# Editing a minibinder against a Spirochaetia FCP1 homology domain-containing protein

The target is an FCP1 homology domain-containing protein from Spirochaetia.

Target sequence: MKLVFDMDNTLSDDFGNKLRPGIKPLLERLKKEGHSLILWTNSGRARAIEILKRNELYEFFDTRIYREDYDPENKKLMKDISLIQADILIDDDPAEIAFNQKNKQKAILVKAYRGKEVETDEEETLKIYKAIQKVNKPFWLF

Starting binder sequence: SEEERRRLERELRALRRRFRAILQILDELERRGESSDSPAFKSAQRLFRRVRKSFEAVRLAKQQQ

The predicted pose of the binder on its target:
């Protein structure tokens, strides 16, 4: 499948200093399973590249879309994943999730990661994987 | 009309192919270290926005069929 990930509060905290616990192993596993990974962020290009490279995430993504590419005037344009024929959006922003669901696209809302170690952060990464697997492997395969 | 719907579907597929090509260009420029202020970068970004606008218009027209 083609999977679209947000960056801020999905992969990392607000400042790109800490990664969501378990997120790198998740991305590694998804690539091993044959998924294509796409980054789509409202963050500016320079900031996003710095964060991705500092955290060794840059090479996980086959494609990267930044604010200057789709919303250069900062008009809060939505991430319409149908433009790239993506299968699932994974994002912490409820408005992005609602937009794509109304557009008949699969979307997984994640709890925003803020960099504080709370007990549920590892559970959130597991929930993300399980939700992806449900789309990828419908119940009739069991 | 059914013929018009199928024509619009073909147009959407063509626009998605163009969009993928533009993203590949942007990725190559970025990996090469091209300045984001360069004419090549700015041209690819303008085309991205133009294709997105066309896609939105065609999708709306298809929904009205």
């Amino acid at each position: 499948m083609k999977l679209v990930f947000d960056m801020d509060n999905t992969l990392s905290d607000d400042f790109g200093n800490k990664l969501r616990p378990g997120i790198k192993p998740l991305l590694e596993r998804l690539k091993k399973e044959g998924h294509s990974l796409i980054l789509w962020t409202n963050s500016g290009r320079a900031r996003a590249i710095e964060i991705l490279k500092r955290n060794e995430l840059y090479e996980f993504f086959d494609t990267r879309i930044y604010r200057e590419d789709y919303d250069p005037e900062n008009k809060k344009l939505m991430k319409d994943i149908s433009l790239i024929q993506a299968d699932i959006l994974i994002d912490d922003d409820p408005a992005e999730i609602a937009f794509n669901q109304k557009n008949k696209q699969k979307a997984i809302l994640v709890k925003a990661y803020r960099g504080k170690e709370v007990e549920t952060d590892e559970e959130e990464t597991l929930k993300i994987y399980k939700a992806i697997q449900k789309v990828n492997k419908p119940f009739w395969l069991f | 009309s059914e013929e018009e719907r199928r024509r619009l579907e073909r147009e959407l597929r063509a626009l998605r192919r163009r969009f993928r090509a533009i993203l590949q260009i942007l990725d190559e420029l970025e990996r090469r270290g091209e300045s984001s202020d360069s004419p090549a970068f700015k041209s690819a970004q303008r085309l991205f926005r133009r294709v997105r606008k066309s896609f939105e218009a065609v999708r709306l027209a298809k929904q009205q069929q």

All structures and binding effects here are computed predictions, not laboratory measurements.

## Arginine 16 to glutamine, glutamine 63 to arginine

Q: Binder Arg16 hydrogen-bonds to the target's Ser82 backbone and rests against its Gln85; binder Gln63 has no lasting contact. Statement: these edits would impair recognition of the target. True?

A: Not true; predicted recognition improves, and this candidate becomes the reference, the design on which further edits build. Binder Gln16 keeps those contacts and adds a hydrogen bond to target Gln85, while binder Arg63 bonds to target Asn103. Either added bond could explain the gain.

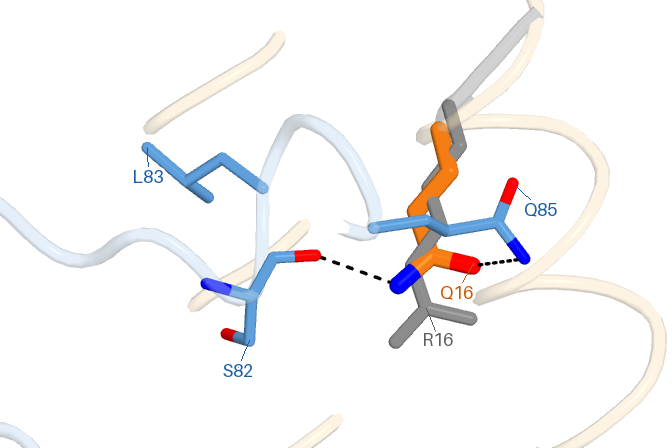
Arginine 16 to glutamine near target Ser82 and Gln85, with the old side chain gray, the new orange and target residues blue. These views use one predicted model apiece and draw its polar contacts as dashes; some don't hold up in repeat predictions, and the text doesn't count them.

## Leucine 26 to methionine, arginine 31 to alanine, arginine 52 to leucine, phenylalanine 55 to tyrosine

Q: The old residues, in order, meet target Asp69, Glu59, Tyr70 and Leu83. Suppose these edits were present. Would this be a poorer binder?

A: Yes, a poorer one is predicted. Binder Tyr55 gains hydrogen bonding to target Ser82, but salt bridges to target Glu59 and Arg64 and a bond to its Tyr70 backbone disappear. These losses may outweigh the gain.

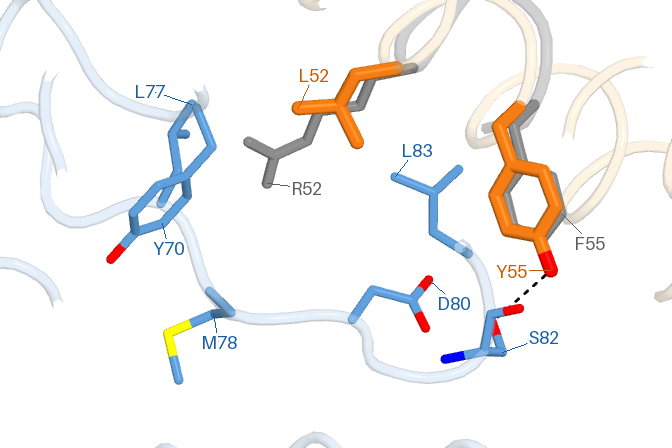
Phenylalanine 55 to tyrosine and arginine 52 to leucine near target Tyr70, Ser82 and Leu83.

## Phenylalanine 41 to isoleucine

Q: Binder Phe41 lies against target Arg45. Will isoleucine let the binder engage more strongly?

A: Yes, more strongly in the prediction, making this the reference. Ile41 only grazes target Arg45, which now hydrogen-bonds to the binder's Ser36 and Glu34 backbone. Removing the ring may let the binder's loop approach.

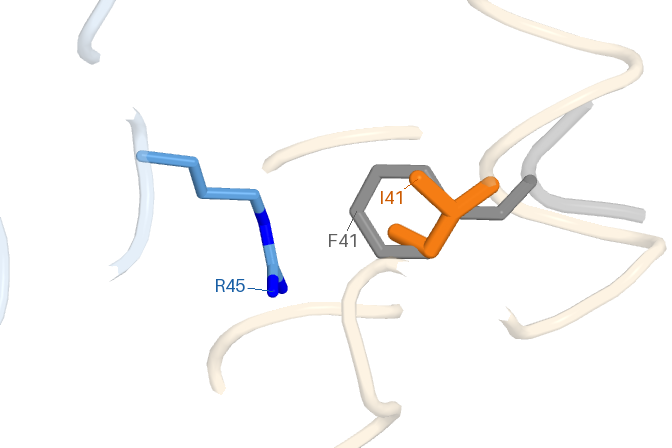
Phenylalanine 41 to isoleucine beside target Arg45.

## Arginine 20 to isoleucine

Q: Binder Arg20 hydrogen-bonds to target Gln85, near the target's positive Lys2. True or false: with isoleucine, the binder no longer binds as well as the reference.

A: False; predicted binding is similar, and the reference stays. Ile20 contacts target Ile84. Nonpolar packing and relief from repulsion may offset the lost bond.

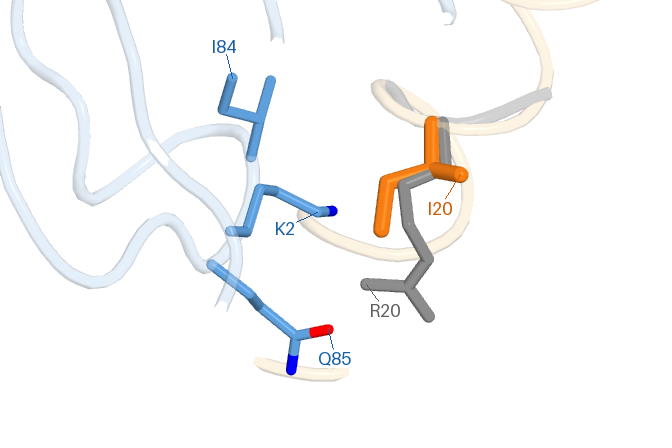
Arginine 20 to isoleucine near target Lys2, Ile84 and Gln85.

## Leucine 23 to phenylalanine, leucine 26 to glutamate

Q: Binder Leu23 sits on target Thr63 and Ile65; binder Leu26 brushes target Asp69. Statement: these edits would impair recognition. True?

A: True, predicted recognition is impaired. Phe23 additionally reaches target Ile84. Binder Glu26 pairs with target Arg45 but lies near the target's negative Asp69. Repulsion or the bulkier ring could be responsible.

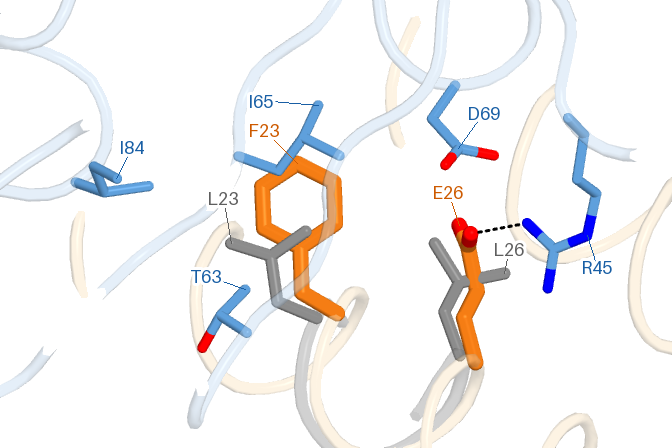
Leucine 23 to phenylalanine and leucine 26 to glutamate near target Arg45, Ile65 and Asp69.

## Aspartate 27 to lysine, arginine 52 to methionine

Q: Binder Asp27 forms a salt bridge with target Arg64; binder Arg52 bonds to the target's Tyr70 backbone. Suppose both were replaced. Would binding be poorer?

A: No, it is predicted to be about as good, so the reference stands. Lys27 bonds to the target's Asp62 backbone, and Met52 nestles against target Tyr70, Leu77 and Leu83. These contacts may compensate for the polar ones lost, including binder Arg31's bridge to target Glu59.

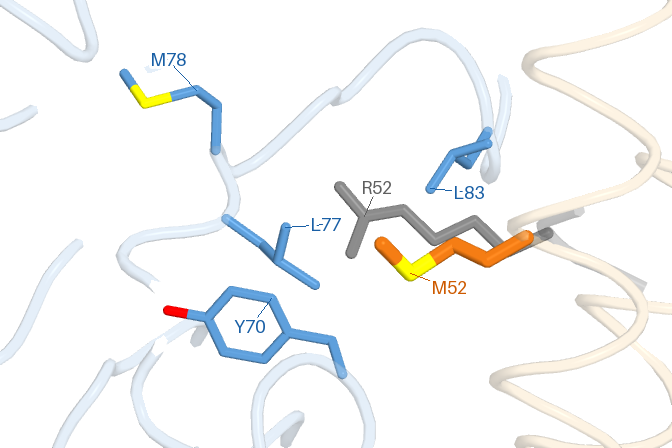
Arginine 52 to methionine near target Tyr70, Leu77 and Leu83.

## Leucine 26 to valine, arginine 31 to tyrosine

Q: Binder Leu26 skims target Asp69; binder Arg31 pairs with target Glu59. Will these edits strengthen engagement?

A: No, modelled engagement is far weaker. Val26 makes only glancing contact and Tyr31 nothing steady, while binder backbone bonds to target Thr63 and Arg45 vanish. The preceding candidate tolerates losing the Glu59 bridge, so valine's poor suitability for helices may contribute.

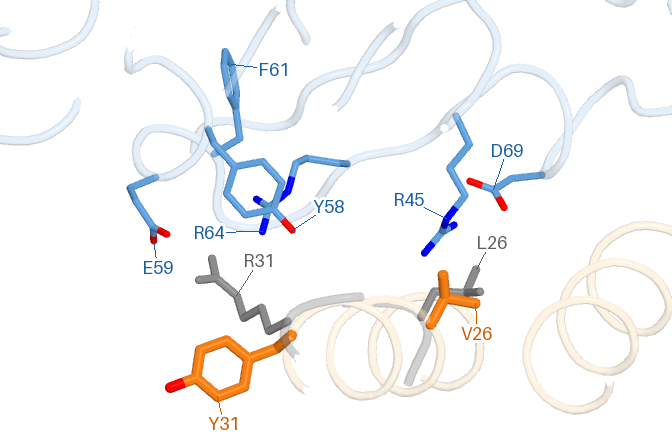
Arginine 31 to tyrosine and leucine 26 to valine near target Glu59, Arg64 and Asp69.

## Leucine 23 to isoleucine, phenylalanine 48 to aspartate

Q: Binder Leu23 touches target Thr63 and Ile65; binder Phe48 covers target Asp69 and Tyr70. True or false: this candidate binds less well than the reference.

A: True, far less well by prediction. Ile23 retains only target Ile65, and Asp48 scarcely reaches target Asp69. Replacing aromatic packing with an acid beside another acid seems costly, though neither edit is tested alone.

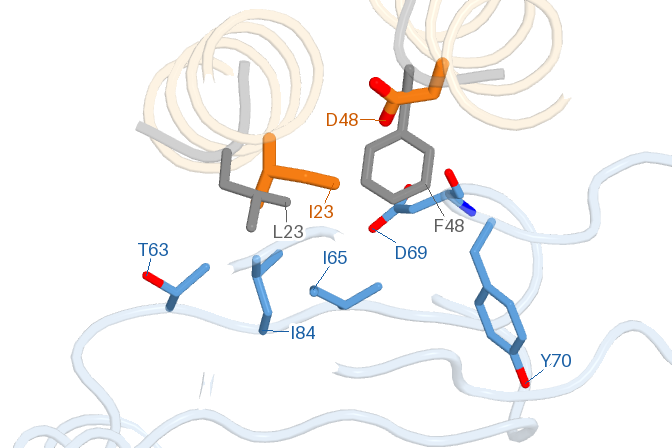
Leucine 23 to isoleucine and phenylalanine 48 to aspartate near target Ile65, Asp69 and Tyr70.

## Glutamine 16 to alanine, phenylalanine 19 to alanine, arginine 31 to glutamine, glutamine 45 to leucine

Q: Binder Gln16 bonds to target Ser82 and Gln85; the others meet target Leu83, Glu59 and Asp69, respectively. Statement: these edits would impair recognition. True?

A: True, computed recognition suffers. Binder Ala16, Ala19 and Leu45 still touch the target, but the edited positions lose their hydrogen bonds and salt bridge. Packing alone probably serves the polar partners poorly.

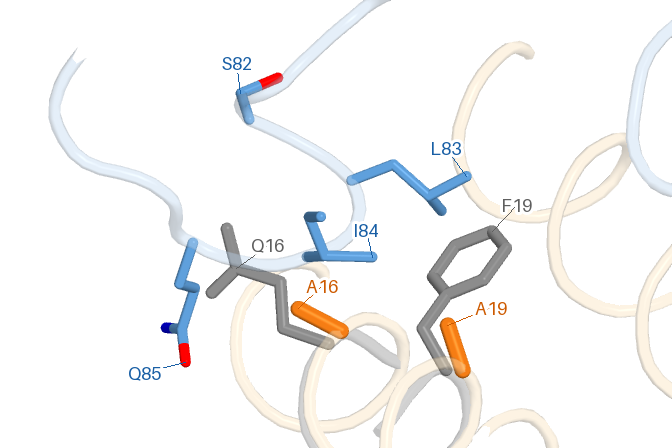
Glutamine 16 to alanine and phenylalanine 19 to alanine near target Ser82, Leu83 and Gln85.

## Phenylalanine 19 to tyrosine, leucine 26 to phenylalanine, glutamate 30 to aspartate, phenylalanine 48 to tryptophan

Q: Binder Glu30 touches target Ile49 and bonds to its Tyr58, Arg64 and Tyr66; the others border target Leu83, Asp69 and Tyr70. Suppose these edits were made. Would the binder be poorer?

A: Yes, much poorer, as modelled. Asp30 bridges target Arg45 and Arg64 but loses Ile49 and Tyr58; binder Trp48 reaches target Trp40 and Ile65. The shorter acid may fit badly, or the enlarged side chains may crowd the interface.

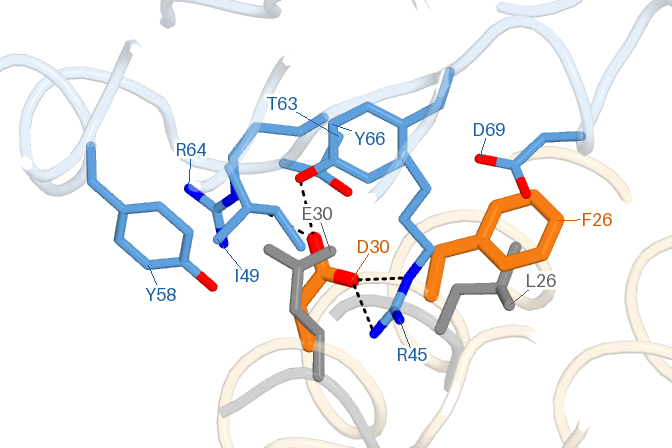
Glutamate 30 to aspartate and leucine 26 to phenylalanine near target Arg45, Tyr58, Arg64 and Asp69.

## Leucine 23 to glutamate, arginine 31 to histidine, isoleucine 41 to leucine, arginine 52 to valine

Q: The old residues meet target Ile65, Glu59, Arg45 and Tyr70, respectively. Will the replacements let the binder engage more strongly?

A: No, predicted engagement is far weaker. The binder cannot be placed reliably, so contacts offer no explanation. Burying a charge beside target Ile65 is one possible cause.

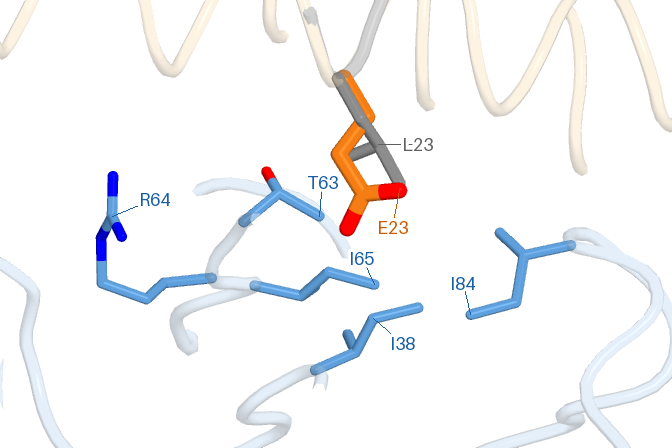
Leucine 23 to glutamate, overlaid on the reference's pose, near target Thr63, Ile65 and Ile84.

## Glutamate 11 to arginine, glutamate 30 to aspartate, serine 36 to aspartate, arginine 52 to tyrosine

Q: Binder Glu11 has no regular partner; the others' contacts include target Ile49, Arg45 and Tyr70, respectively. True or false: these edits leave binding weaker than the reference's.

A: True, weaker binding is predicted. Asp30 keeps its polar partners but loses target Ile49. Asp36 pairs with target Arg45 near the target's negative Glu68, and Tyr52 reaches target Leu77. The shortened acid is a plausible culprit, though it is not isolated.

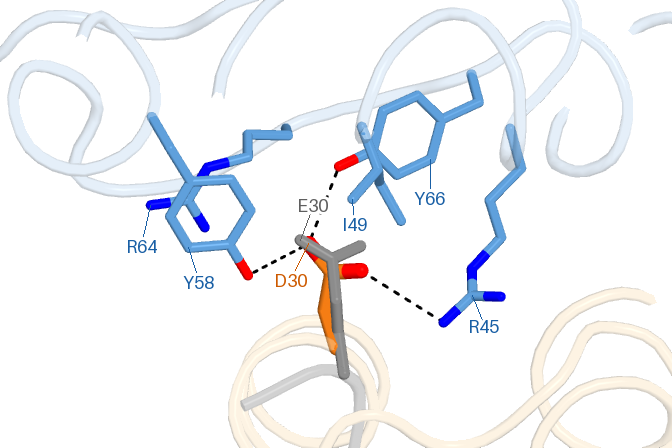
Glutamate 30 to aspartate near target Ile49, Tyr58 and Tyr66.

## Glutamate 30 to glutamine

Q: Binder Glu30 pairs with target Arg64 and hydrogen-bonds to its Tyr58 and Tyr66. Statement: glutamine would impair recognition. True?

A: True, recognition is expected to decline. Gln30 keeps only its packing against target Ile49. Glutamine is similar in size but neutral, suggesting that this site needs the negative charge.

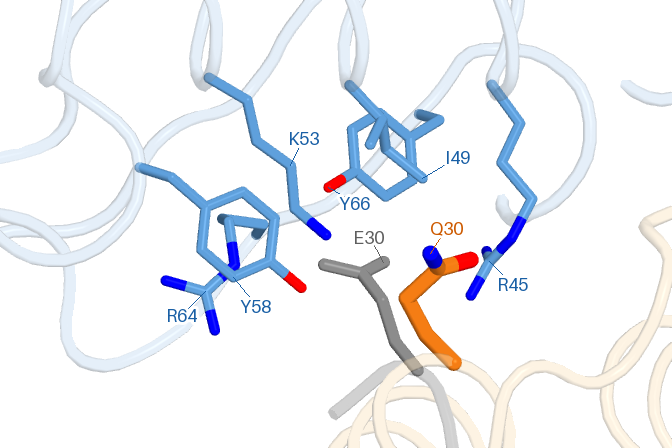
Glutamate 30 to glutamine near target Ile49, Tyr58, Arg64 and Tyr66.

## Serine 36 to aspartate, isoleucine 41 to methionine

Q: Binder Ser36 bonds to target Arg45, which binder Ile41 grazes. Suppose both edits were present. Would this be a poorer binder?

A: No, it is computed to be about as good, and the reference remains. Asp36 forms a salt bridge with target Arg45, and Met41 leans on that arginine. Repulsion from target Glu68 and Asp69 may cancel the benefit.

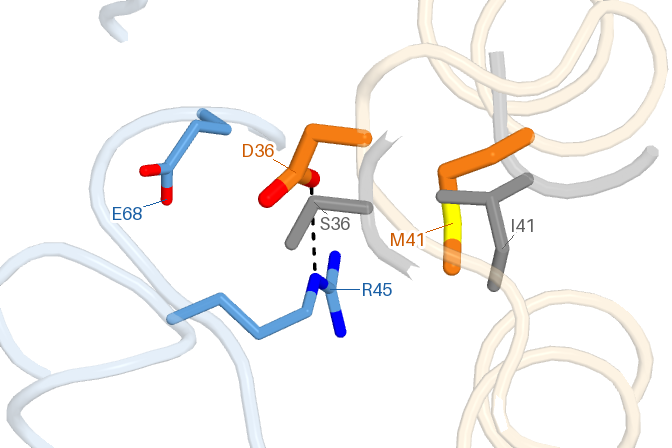
Serine 36 to aspartate and isoleucine 41 to methionine near target Arg45 and Glu68.

## Glutamine 16 to arginine, glutamate 30 to aspartate, serine 36 to aspartate, isoleucine 41 to arginine

Q: Binder Gln16 bonds to target Gln85, binder Glu30 pairs with target Arg64, and the others flank target Arg45. Will these edits tighten engagement?

A: No, predicted engagement falls sharply. Arg16 loses the bond to target Gln85, and Asp30 loses target Ile49, Tyr58 and Arg64. Binder Arg41 pairs with target Asp69 but presses against the target's positive Arg45. Lost contacts and repulsion probably combine.

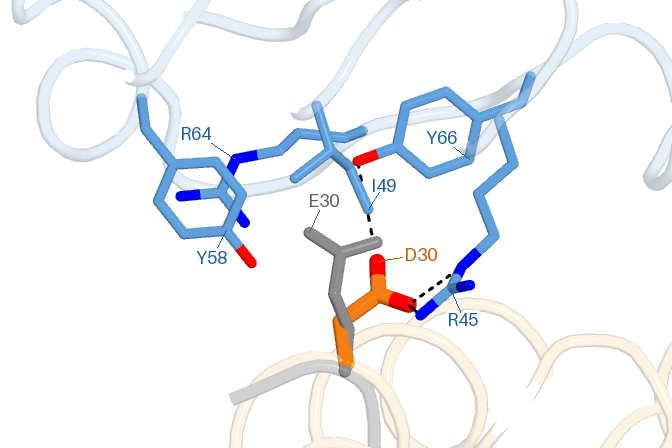
Glutamate 30 to aspartate near target Arg45, Arg64 and Tyr66.

## Phenylalanine 19 to alanine, serine 36 to asparagine, isoleucine 41 to methionine, glutamate 56 to arginine

Q: Binder Phe19 touches target Leu83, binder Ser36 and Ile41 flank target Arg45, and binder Glu56 lacks a steady partner. True or false: this candidate binds less well than the reference.

A: False; it is predicted to bind better and becomes the reference. Asn36 bonds to target Arg45 and Glu68, and Met41 rests on that arginine. Ala19 still touches target Leu83, now joined by binder Gln16 and Phe48, while Arg56 finds no partner. Closer packing may help, but no single edit can be credited.

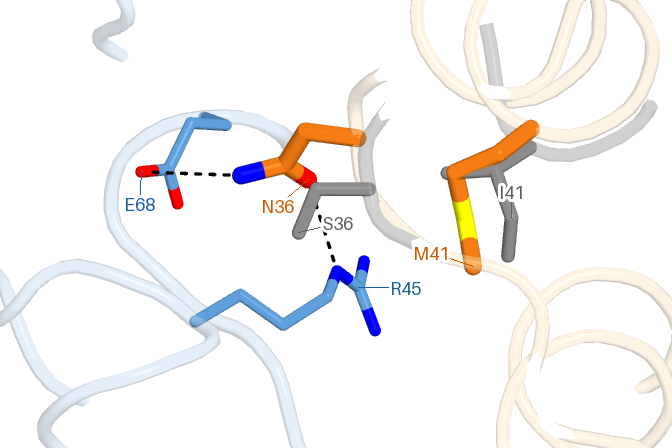
Serine 36 to asparagine and isoleucine 41 to methionine near target Arg45 and Glu68.

## Asparagine 36 to serine

Q: Binder Asn36 hydrogen-bonds to target Arg45 and Glu68. Statement: restoring serine would impair recognition. True?

A: Not true; predicted recognition stays steady, and the reference keeps asparagine. Ser36 bonds only to target Arg45, suggesting that the Glu68 contact is dispensable and the preceding gain comes from the other edits.

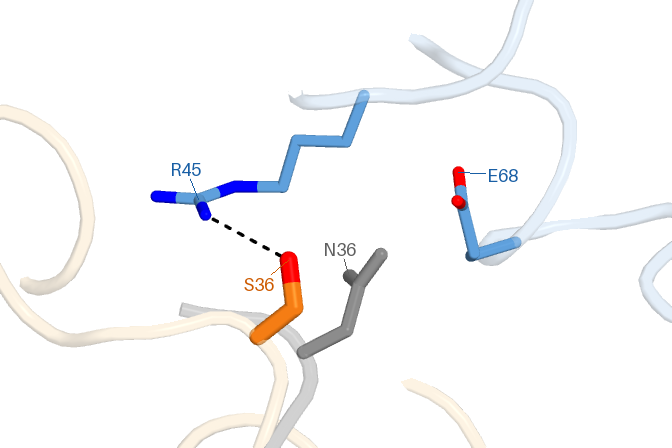
Asparagine 36 to serine beside target Arg45 and Glu68.

## Glutamate 30 to leucine, arginine 49 to lysine

Q: Binder Glu30 bridges target Arg45 and Arg64; binder Arg49 bonds to the target's Glu68 backbone and lies along its Asp69, Tyr70 and Pro72. Suppose both were replaced. Would binding be poorer?

A: Yes, far poorer in the prediction. Leu30 touches only target Ile49, and binder Lys49 trades the old contacts for a salt bridge with target Glu73. Losing the acid is the likelier cause, given glutamine's result.

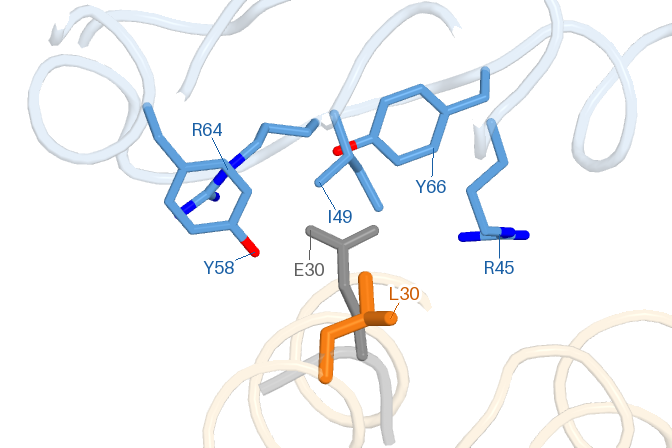
Glutamate 30 to leucine near target Arg45, Ile49 and Arg64.

## Glutamate 30 to leucine alone

Q: Binder Glu30 bonds to target Arg45, Tyr58, Arg64 and Tyr66. With binder Arg49 intact, will leucine let the binder engage more strongly?

A: No, far less strongly, as computed. Leu30 again retains only target Ile49, so this edit suffices for a large loss. A hydrocarbon probably leaves the surrounding polar groups unsatisfied.

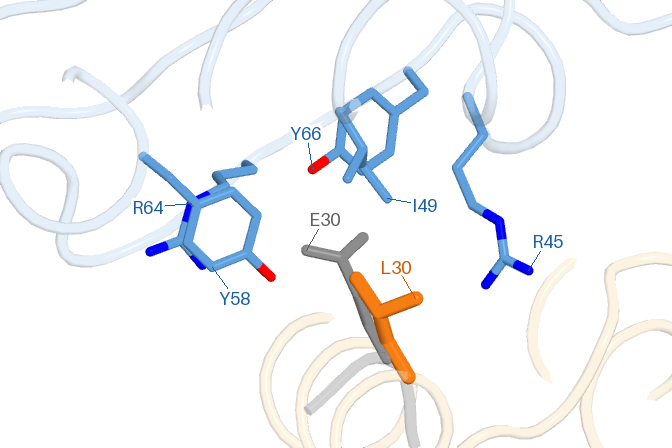
Glutamate 30 to leucine near target Ile49, Tyr58 and Tyr66.

## What this target wants from a binder

The best design carries Gln16, Ala19, Asn36, Met41, Arg56 and Arg63. It is predicted to bind far better than the start, with a confidently modelled interface.

Final binder sequence: SEEERRRLERELRALQRRARAILQILDELERRGESNDSPAMKSAQRLFRRVRKSFRAVRLAKRQQ

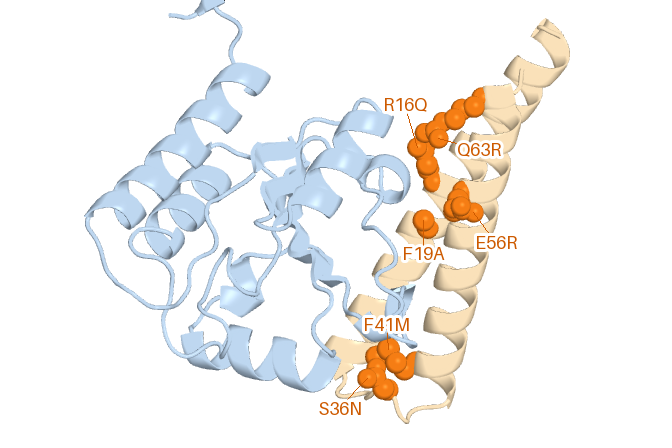
The final complex, with the target pale blue, the binder pale orange and side chains that differ from the start as orange spheres.

The predictions most clearly favor glutamate at binder position 30, with the charge and reach for target Arg45, Ile49, Tyr58, Arg64 and Tyr66. Glutamine does worse, leucine far worse, and every candidate containing aspartate there loses ground.

On the weaker evidence of combined edits, they favor nonpolar binder Leu23 and Phe48 over target Ile65, and hydrogen bonds from binder Gln16 and Arg63 to target Gln85 and Asn103. Keeping binder Arg31 is prudent, although its salt bridge appears dispensable. Beside target Arg45, they favor isoleucine or methionine at binder position 41 and a small polar residue at 36. Binder positions 19, 20 and 52 can accommodate alanine, isoleucine and methionine, respectively.

The predictions argue against removing the charge at binder position 30 and, more tentatively, against acids at 23, 26 or 48 and arginine at 41. A new salt bridge seems to offer little when it also brings like charges together.